Side-chain changes in an antibody Fv modelled against a Vibrio AlpA family protein

A phenylalanine one residue from the target's C-terminus is the landmark of this site, where it lies among other aromatic side chains, with charged residues nearby. The target was an AlpA family phage regulatory protein from Vibrio, possibly a single domain of it. All structures and outcomes described here were computed, and none was tested experimentally.

Target sequence: MTDKNSKNTSLKHLPRTNPLLIRRKEIIELFGRSGSFVDSFIKKQEDFPKQVSYGCYSRKEVEEWLKNKGFL

Starting Fv, heavy and light variable domains: VH: QVQLQQSGAEVKKPGESLKISCEASGYNSKVSEFGWVRQMPGKGLEWMGIISLVLDLSRYSPPFQGQVTITADRSITTAYLEWSSLKASDTAMYYCARGRFDRGGVILDPWGQGTLVTVSS VL: DIQMTQSPDSLAVSLGERATINCESSQTLLSSRVGKSVLAWYQQKPGQPPKLLISWASTRASGVPDRFSGSGSGTSFTLTISSLQAEDVAVYYCQQFLKTPYTFGQGTRLEIK

In silico complex, binder last:
């Protein structure tokens, strides 16, 4: 904690439930914030992966996006 | 328009701590990210890292990871750059800049006036 | 990490003439989701902080004169000043903002011949 500039300098590590897909609920849990906060944040990210179906995303693309932004 | 005001020049000795600041002001603009850039005397620009005020999350270029600490105070829209123990090689100009989202990219605009840090024995 | 290499390191150009500065990235900067290259150009005049000139390889920032233009895609990019003015004496930097760390080129010094 004290060896980092902020308390949440990296996203939480959660077990994957599906190796190909990630749901909105899992993304919210990764950020550790409210659903409305995460929804608003993602909406502002023009380059965030598009949903493959309602509330569902490519796990590979989301993880790649997080790595590119330095969140992983 | 957003304006960034950095704290004044510093003259320090090796081993001393230092925390410099960058305050955003201005009407009709929100600052969600601050970047820090080092420019050593006579050298080019080096991206040090960036902090998201929205996520409260800092990211560093590898040479700076563990060497400096980037923090912010969202209530006063101010970012900080901190050394726990300065070295002579930390002598440089330090710029802050607003990270501006542009279609998912983080562009540095505008920039602060810079803070000159001189570390000498 | 993505390496950014500029050329030339310095150049001198007569007033009113065209100046061309090149920037090459070690990896493609094309964002497939946005369809554009994630590259910016900055100008740093003597004794001043850097200033944004171009974003997304070719989009001029507000207040930047028309004589500044950016072109290129993928890994090769060019900043062009079509008719050099005295106030254009500066060091110019490219920067990628596709992947952290958001690296800069080493800079190109532009002088009046």
């Amino acid at each position: 904690m004290t060896d980092k500039n902020s308390k949440n300098t990296s996203l939480k590590h959660l077990p994957r439930t599906n190796p190909l897909l990630i749901r909105r609920k899992e993304i919210i849990e990764l950020f550790g914030r409210s659903g409305s906060f995460v929804d608003s944040f993602i909406k502002k990210q023009e380059d965030f992966p598009k949903q493959v179906s309602y509330g569902c995303y490519s796990r590979k693309e989301v993880e790649e996006w997080l790595k590119n932004k330095g969140f992983l | 328009q957003v304006q960034l005001q950095q704290s004044g020049a510093e003259v320090k000795k090796p081993g001393e701590s230092l925390k410099i600041s960058c305050e955003a002001s201005g009407y009709n603009s929100k600052v969600s990210e601050f970047g820090w850039v080092r420019q050593m005397p006579g050298k080019g620009l080096e991206w040090m890292g960036i902090i998201s005020l929205v996520l409260d999350l800092s990211r560093y270029s590898p040479p700076f990871q563990g060497q400096v600490t980037i923090t912010a105070d969202r209530s006063i829209t101010t970012a900080y750059l901190e050394w726990s123990s300065l070295k002579a090689s930390d002598t440089a100009m330090y710029y802050c800049a607003r990270g501006r989202f542009d279609r998912g990219g983080v562009i540095l605009d505008p920039w602060g006036q810079g803070t000159l840090v001189t570390v000498s024995s | 990490d993505i390496q950014m290499t500029q050329s030339p390191d310095s150049l001198a150009v007569s007033l009113g003439e065209r100046a061309t500065i090149n920037c090459e990235s070690s990896q493609t900067l094309l964002s497939s989701r946005v369809g554009k290259s994630v590259l910016a150009w900055y100008q740093q005049k003597p004794g001043q902080p850097p200033k944004l000139l171009i974003s997304w390889a070719s989009t001029r920032a507000s207040g930047v004169p028309d004589r500044f233009s950016g072109s290129g895609s993928g890994t090769s990019f060019t900043l062009t000043i079509s008719s050099l003015q005295a106030e254009d004496v500066a060091v110019y930097y490219c920067q990628q903002f596709l992947k952290t760390p958001y690296t800069f080129g080493q800079g190109t010094r532009l002088e009046i011949k």

Residues are numbered sequentially along each chain, without an antibody numbering scheme. Each variant was made from the best design so far, called the parent, and compared with it.

The first variant changed heavy-chain Leu57 to Val and light-chain Arg33 to Asp. The leucine had rested on target Thr9 and Phe71, while the arginine lay against target Asp47 and Pro49 and formed a salt bridge with Glu64. After these changes, the Fv was predicted to hold the target far more loosely than the parent did. No reliable pose emerged. Aspartate was probably repelled by this acidic patch, although the shorter valine may also have contributed.

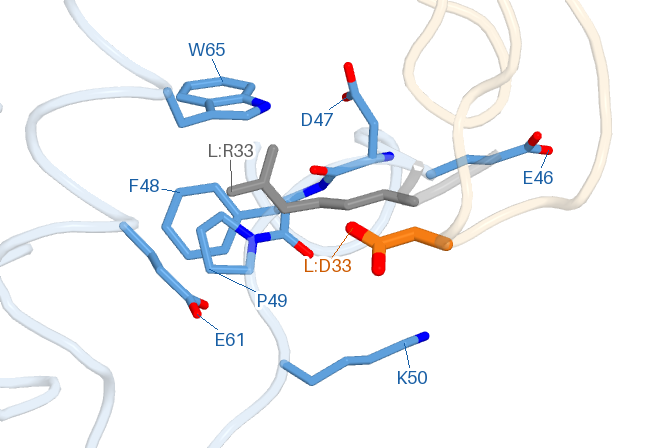
Light-chain Arg33 to Asp near target Glu46, Asp47, Pro49 and Glu61, with the old side chain gray, the new one orange and target residues blue. In every panel, a dashed line is a polar contact in that particular model; only those that persist from model to model count as bonds in the text.

Heavy-chain Leu55 to Ser was combined with heavy-chain Gly105 to Lys. Leu55 had nestled among target Phe31, Phe37, Phe41 and Phe71, and Gly105 had grazed target Lys69. Once both changes were made, the expected grip was much weaker, and the Fv could not be placed with confidence. Serine would leave the aromatic cluster unfilled, and lysine would bring like charges together; either could explain the loss.

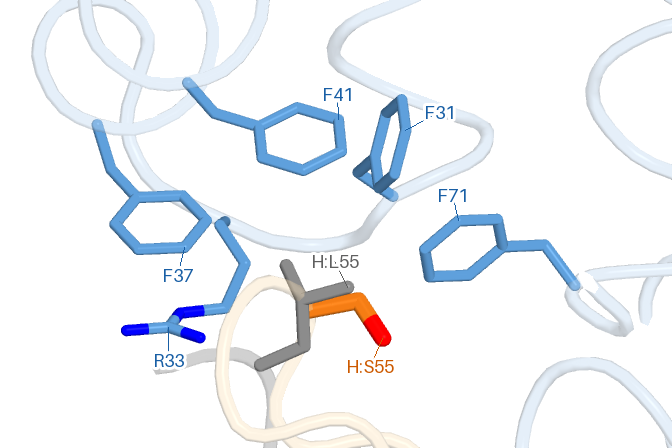
Heavy-chain Leu55 to Ser among target Phe31, Phe37, Phe41 and Phe71.

Heavy-chain Gly104, whose backbone hydrogen-bonded to target Lys69, was changed to Glu. By the model's reckoning, this was a far weaker binder than the parent. It had no dependable pose. The loop may need glycine's small size or backbone freedom to approach Lys69.

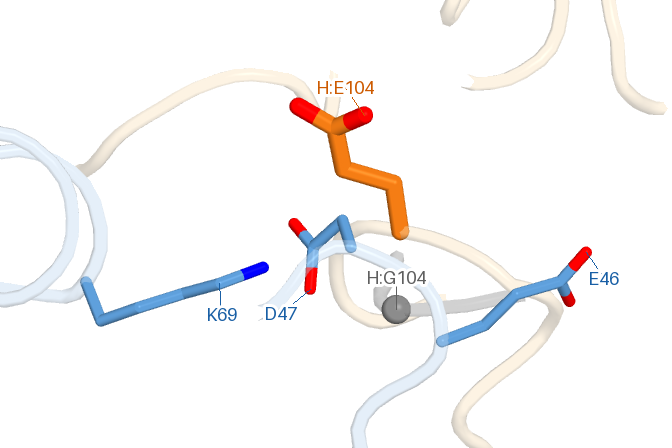
Heavy-chain Gly104 to Glu, laid onto the parent's pose, with target Glu46, Asp47 and Lys69.

Heavy-chain Asp56 and Ser58 were both changed to Tyr. The aspartate had brushed target Arg33, and the serine target Ser6 and Thr9. With the tyrosines in place, predicted binding was weaker. The pose was uncertain, perhaps because two large rings disturbed the CDR-H2 loop that presents Leu55 and Leu57.

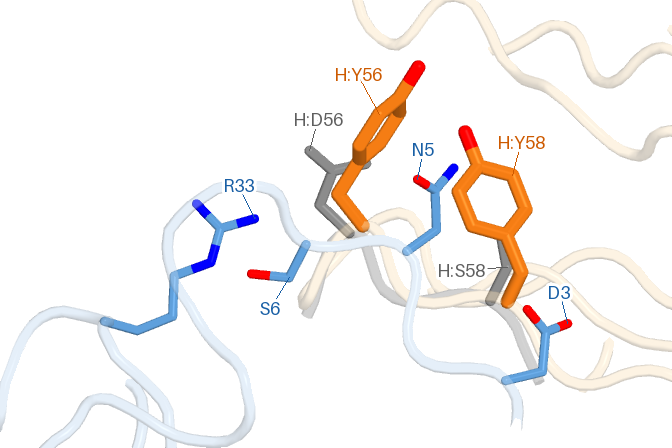
Heavy-chain Asp56 to Tyr and Ser58 to Tyr near target Asp3, Asn5, Ser6 and Arg33.

Heavy-chain Asp56, at the fringe of target Arg33, was next changed alone to Ser. All told, the variant was predicted to bind about as well as the parent, which was kept. Serine made the same glancing contact, suggesting that the negative charge had contributed little.

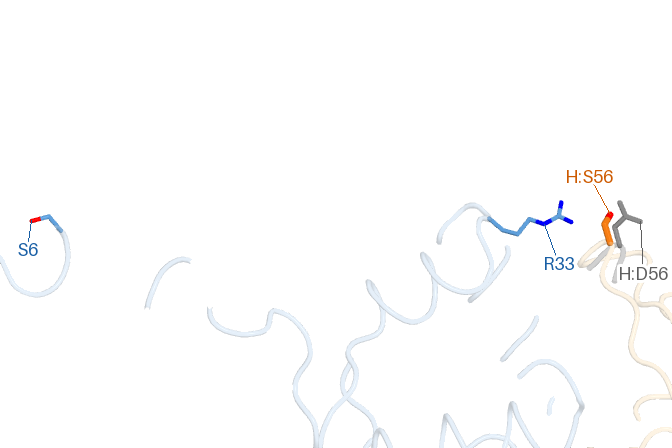
Heavy-chain Asp56 to Ser beside target Ser6 and Arg33.

Heavy-chain Ser32 to Lys was paired with heavy-chain Phe101 to Tyr. The serine had no consistent target contact, and the phenylalanine leaned on target Gln45. After these changes, the modelled Fv held the target more tightly, and it became the parent. Tyr101 lay against target Phe41, Lys44 and Gln45, while Lys32 just reached Ser40 and Lys44. Heavy-chain Leu55 also gained contact with target Val38, and Leu57 with Phe31. Tyrosine plausibly suited this border between aromatic and polar surface, but neither change was tested alone.

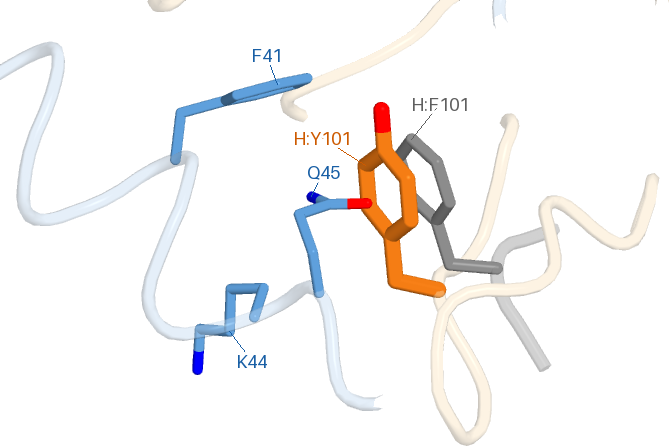
Heavy-chain Phe101 to Tyr beside target Phe41, Lys44 and Gln45.

Light-chain Lys36, which had no lasting contact with the target, was changed to Gly. Once this was done, the predicted grip tightened, and the change was carried forward. Glycine made no steady contact either. The salt bridge from light-chain Arg33 to target Glu64 reappeared, while heavy-chain Leu57 lost contact with target Thr9 and heavy-chain Arg103 with Glu46. The effect was presumably indirect, perhaps through a better-seated CDR-L1 loop.

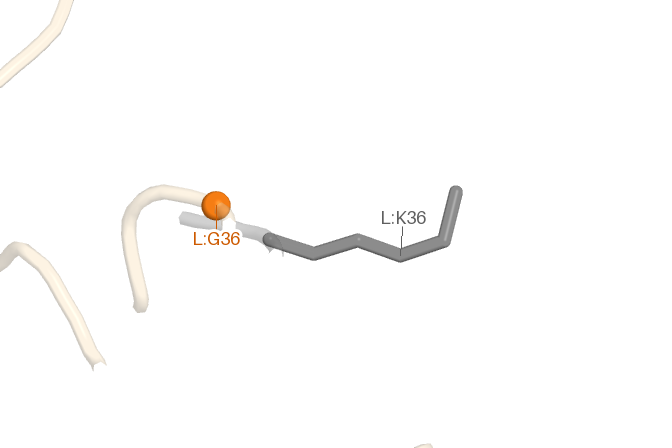
Light-chain Lys36 to Gly, with no target residue close enough to be drawn.

Light-chain Lys99, which lay against target Asn68, was changed to Arg. By the model's reckoning, the variant was about as good a binder as the parent, and it was not adopted. Arginine kept the Asn68 contact, though light-chain Arg33 lost its salt bridge. Either long, basic side chain seemed acceptable here.

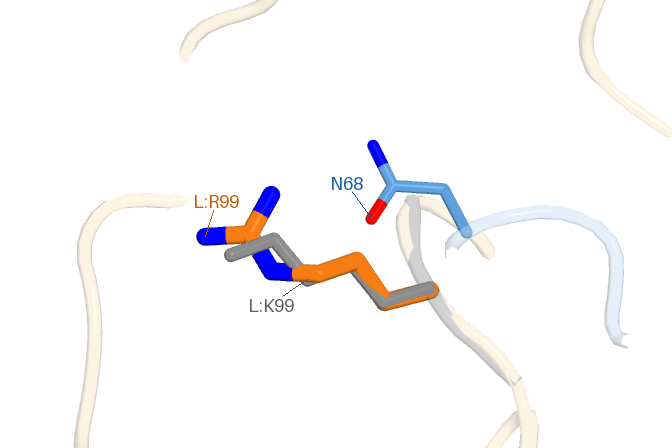
Light-chain Lys99 to Arg beside target Asn68.

Heavy-chain Leu57 and Arg59 were both changed to Tyr. Each had touched target Phe71, and the arginine had also covered Gly70 and hydrogen-bonded to the Lys69 backbone. With both changes in place, computed binding was far weaker. No trustworthy pose was found. The rings may have crowded the target's tail, and tyrosine was unlikely to reproduce arginine's hydrogen bond.

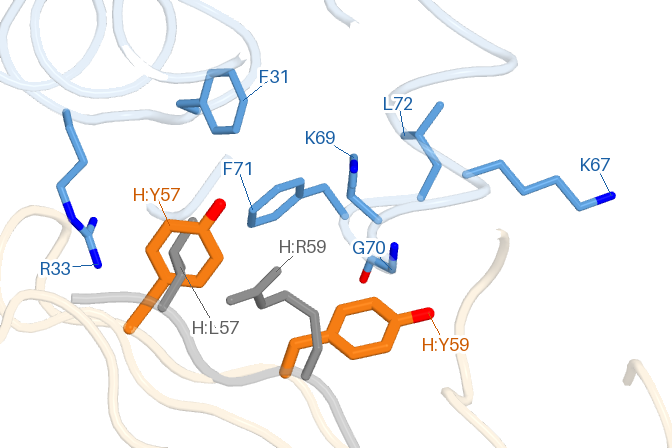
Heavy-chain Leu57 to Tyr and Arg59 to Tyr, laid onto the parent's pose, with target Phe31, Arg33, Lys69, Gly70 and Phe71.

Heavy-chain Arg59, the partner of target Lys69, Gly70 and Phe71, was then changed alone to Trp. All told, the variant was expected to bind much more weakly. It too lacked a credible pose, so replacing this arginine was enough by itself to upset the model. A slender, flexible hydrogen-bond donor probably fitted the exposed target backbone better than a rigid ring.

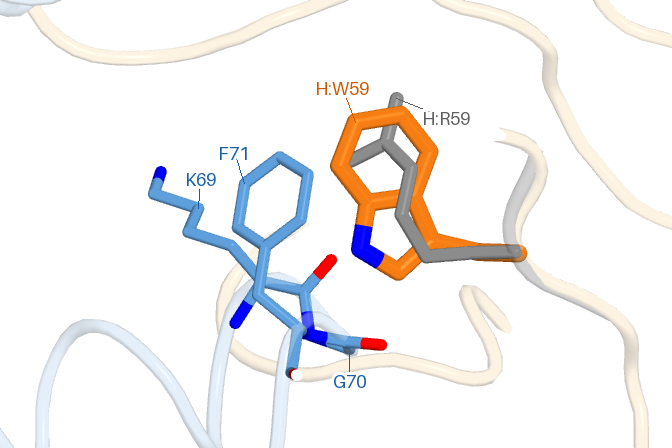
Heavy-chain Arg59 to Trp, laid onto the parent's pose, with target Lys69, Gly70 and Phe71.

Light-chain Tyr102, only lightly touching target Asn68 and Lys69, was changed to Arg. After this change, the Fv was predicted to hold on far more loosely. Its position on the target was unresolved. Such faint contacts hardly explained the loss, though repulsion from Lys69 or weakened support for the CDR-L3 loop was possible.

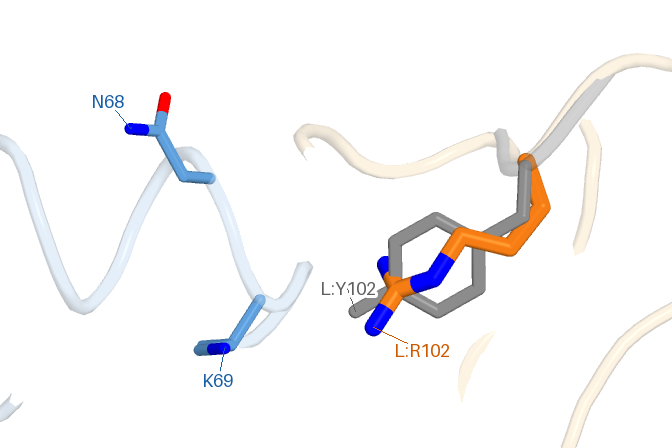
Light-chain Tyr102 to Arg, laid onto the parent's pose, with target Asn68 and Lys69.

Heavy-chain Gly104, with its backbone bond to target Lys69, was this time changed to Arg. Once the change was made, the modelled grip was much weaker. Arg104 lacked that bond and merely skimmed target Glu46 and Asp47. Heavy-chain Arg103 gained a salt bridge to Glu46, but light-chain Arg33 lost its own to Glu64. Since both charges fared badly at position 104, size or backbone shape was the likelier constraint.

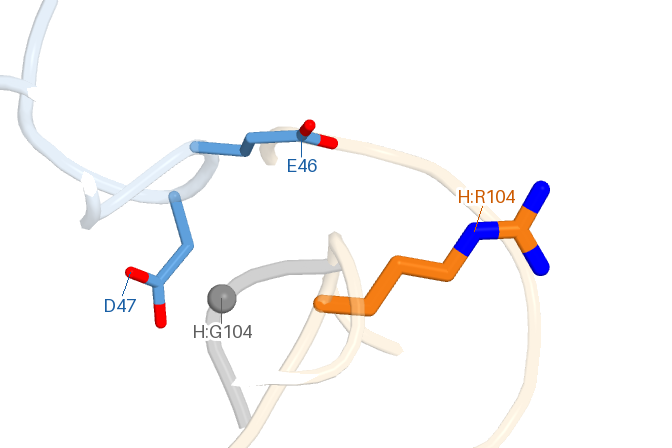
Heavy-chain Gly104 to Arg near target Glu46 and Asp47.

Light-chain Val34 to Lys was combined with light-chain Lys99 to Tyr. The old residues had rested on target Asp47 and Asn68, respectively. By the model's reckoning, this was a far weaker binder. The pose shifted, leaving Lys34 without a steady partner, while Tyr99 lay against target Glu64 and Lys67 and hydrogen-bonded to Glu64. Other contacts formed too, but light-chain Arg33 lost its salt bridge, light-chain Thr100 its backbone bond to target Asn68, and heavy-chain Tyr101 its contact with Lys44. These losses apparently outweighed the gains, though neither change could be singled out.

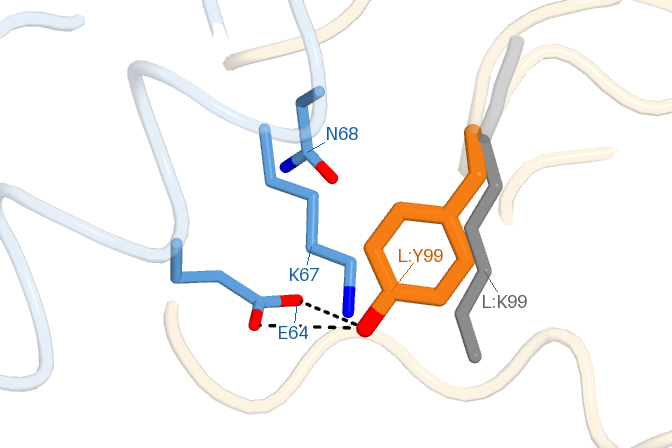
Light-chain Lys99 to Tyr, with the parent laid onto the new pose, near target Glu64, Lys67 and Asn68.

Heavy-chain Ser52, which only just reached target Phe41, was changed to Thr. With threonine in place, predicted binding was stronger, and the variant became the parent. Thr52 sat against Phe41, and heavy-chain Lys32 settled onto target Lys44. The added methyl group probably filled a small gap beside the ring.

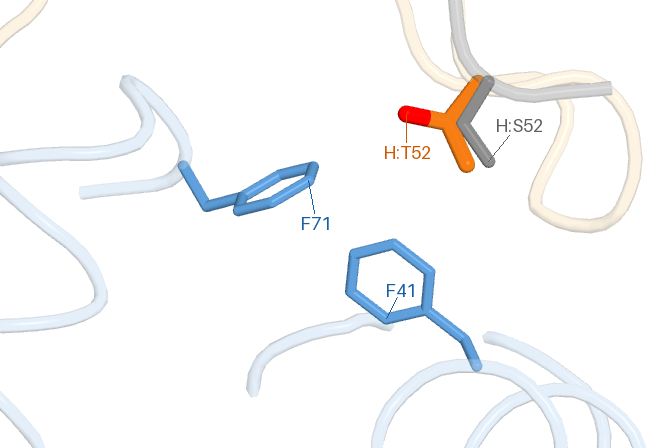
Heavy-chain Ser52 to Thr beside target Phe41 and Phe71.

Heavy-chain Leu55 was changed to Trp. The leucine had contacted target Phe31, Val38, Phe41 and Phe71, with its backbone hydrogen-bonded to target Arg33. All told, the variant was predicted to bind far more weakly. Tryptophan kept that bond and reached Arg33 and Phe37, but lost Phe71. Heavy-chain Thr52 parted from Phe41, heavy-chain Asp56 and Leu57 lost their hold on Arg33, and heavy-chain Lys32 came close to the like charge of Lys44. The larger ring seemed to prise its neighbours away.

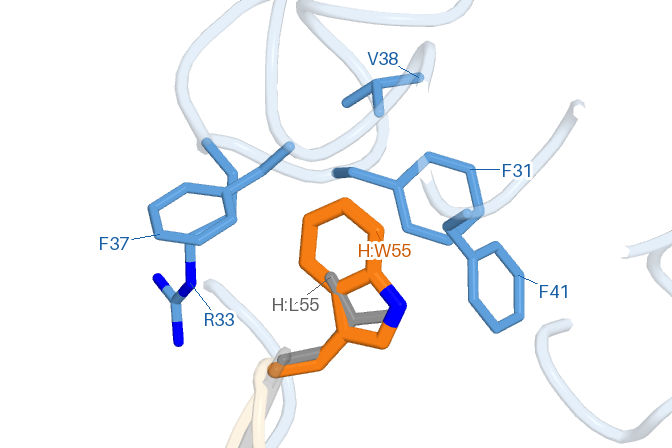
Heavy-chain Leu55 to Trp, with the parent laid onto the new pose, among target Phe31, Arg33, Phe37, Val38 and Phe41.

The best design carried heavy-chain Ser32 to Lys, Ser52 to Thr and Phe101 to Tyr, with light-chain Lys36 to Gly. Its interface was modelled with confidence, and it was predicted to bind far better than the starting Fv.

Final Fv: VH: QVQLQQSGAEVKKPGESLKISCEASGYNSKVKEFGWVRQMPGKGLEWMGIITLVLDLSRYSPPFQGQVTITADRSITTAYLEWSSLKASDTAMYYCARGRYDRGGVILDPWGQGTLVTVSS VL: DIQMTQSPDSLAVSLGERATINCESSQTLLSSRVGGSVLAWYQQKPGQPPKLLISWASTRASGVPDRFSGSGSGTSFTLTISSLQAEDVAVYYCQQFLKTPYTFGQGTRLEIK

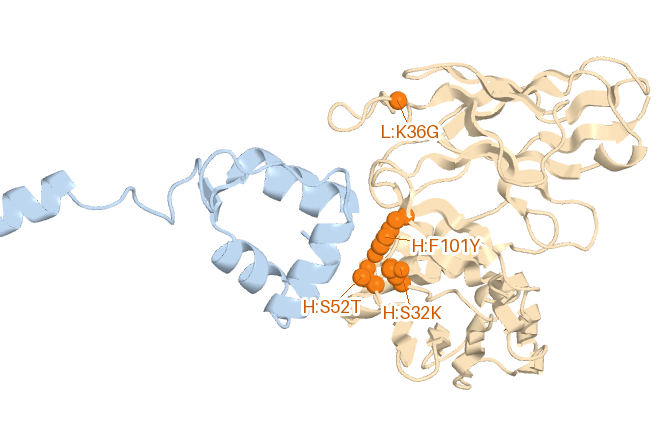
The final complex, with the target pale blue, the Fv pale orange and side chains that differ from the start as orange spheres.

The predictions favored modest nonpolar side chains against target Phe31, Phe37, Val38, Phe41 and Phe71, supplied by heavy-chain Val54, Leu55 and Leu57 and the methyl group of Thr52. Heavy-chain Tyr101 and Lys32 were favored as a pair near target Lys44. The target's tail, from Asn68 to Phe71, was best met by hydrogen bonds from heavy-chain Arg59 and the backbones of heavy-chain Gly104 and light-chain Thr100, while target Glu64 suited the positive charge of light-chain Arg33. Away from the contact surface, glycine was preferred to lysine at light-chain 36. Serine at heavy-chain 56 and arginine at light-chain 99 were tolerated. The predictions argued against bulky rings at heavy-chain 55 and 59, either charge at heavy-chain 104, arginine at light-chain 102 and, less certainly, an acid facing the target's acidic patch.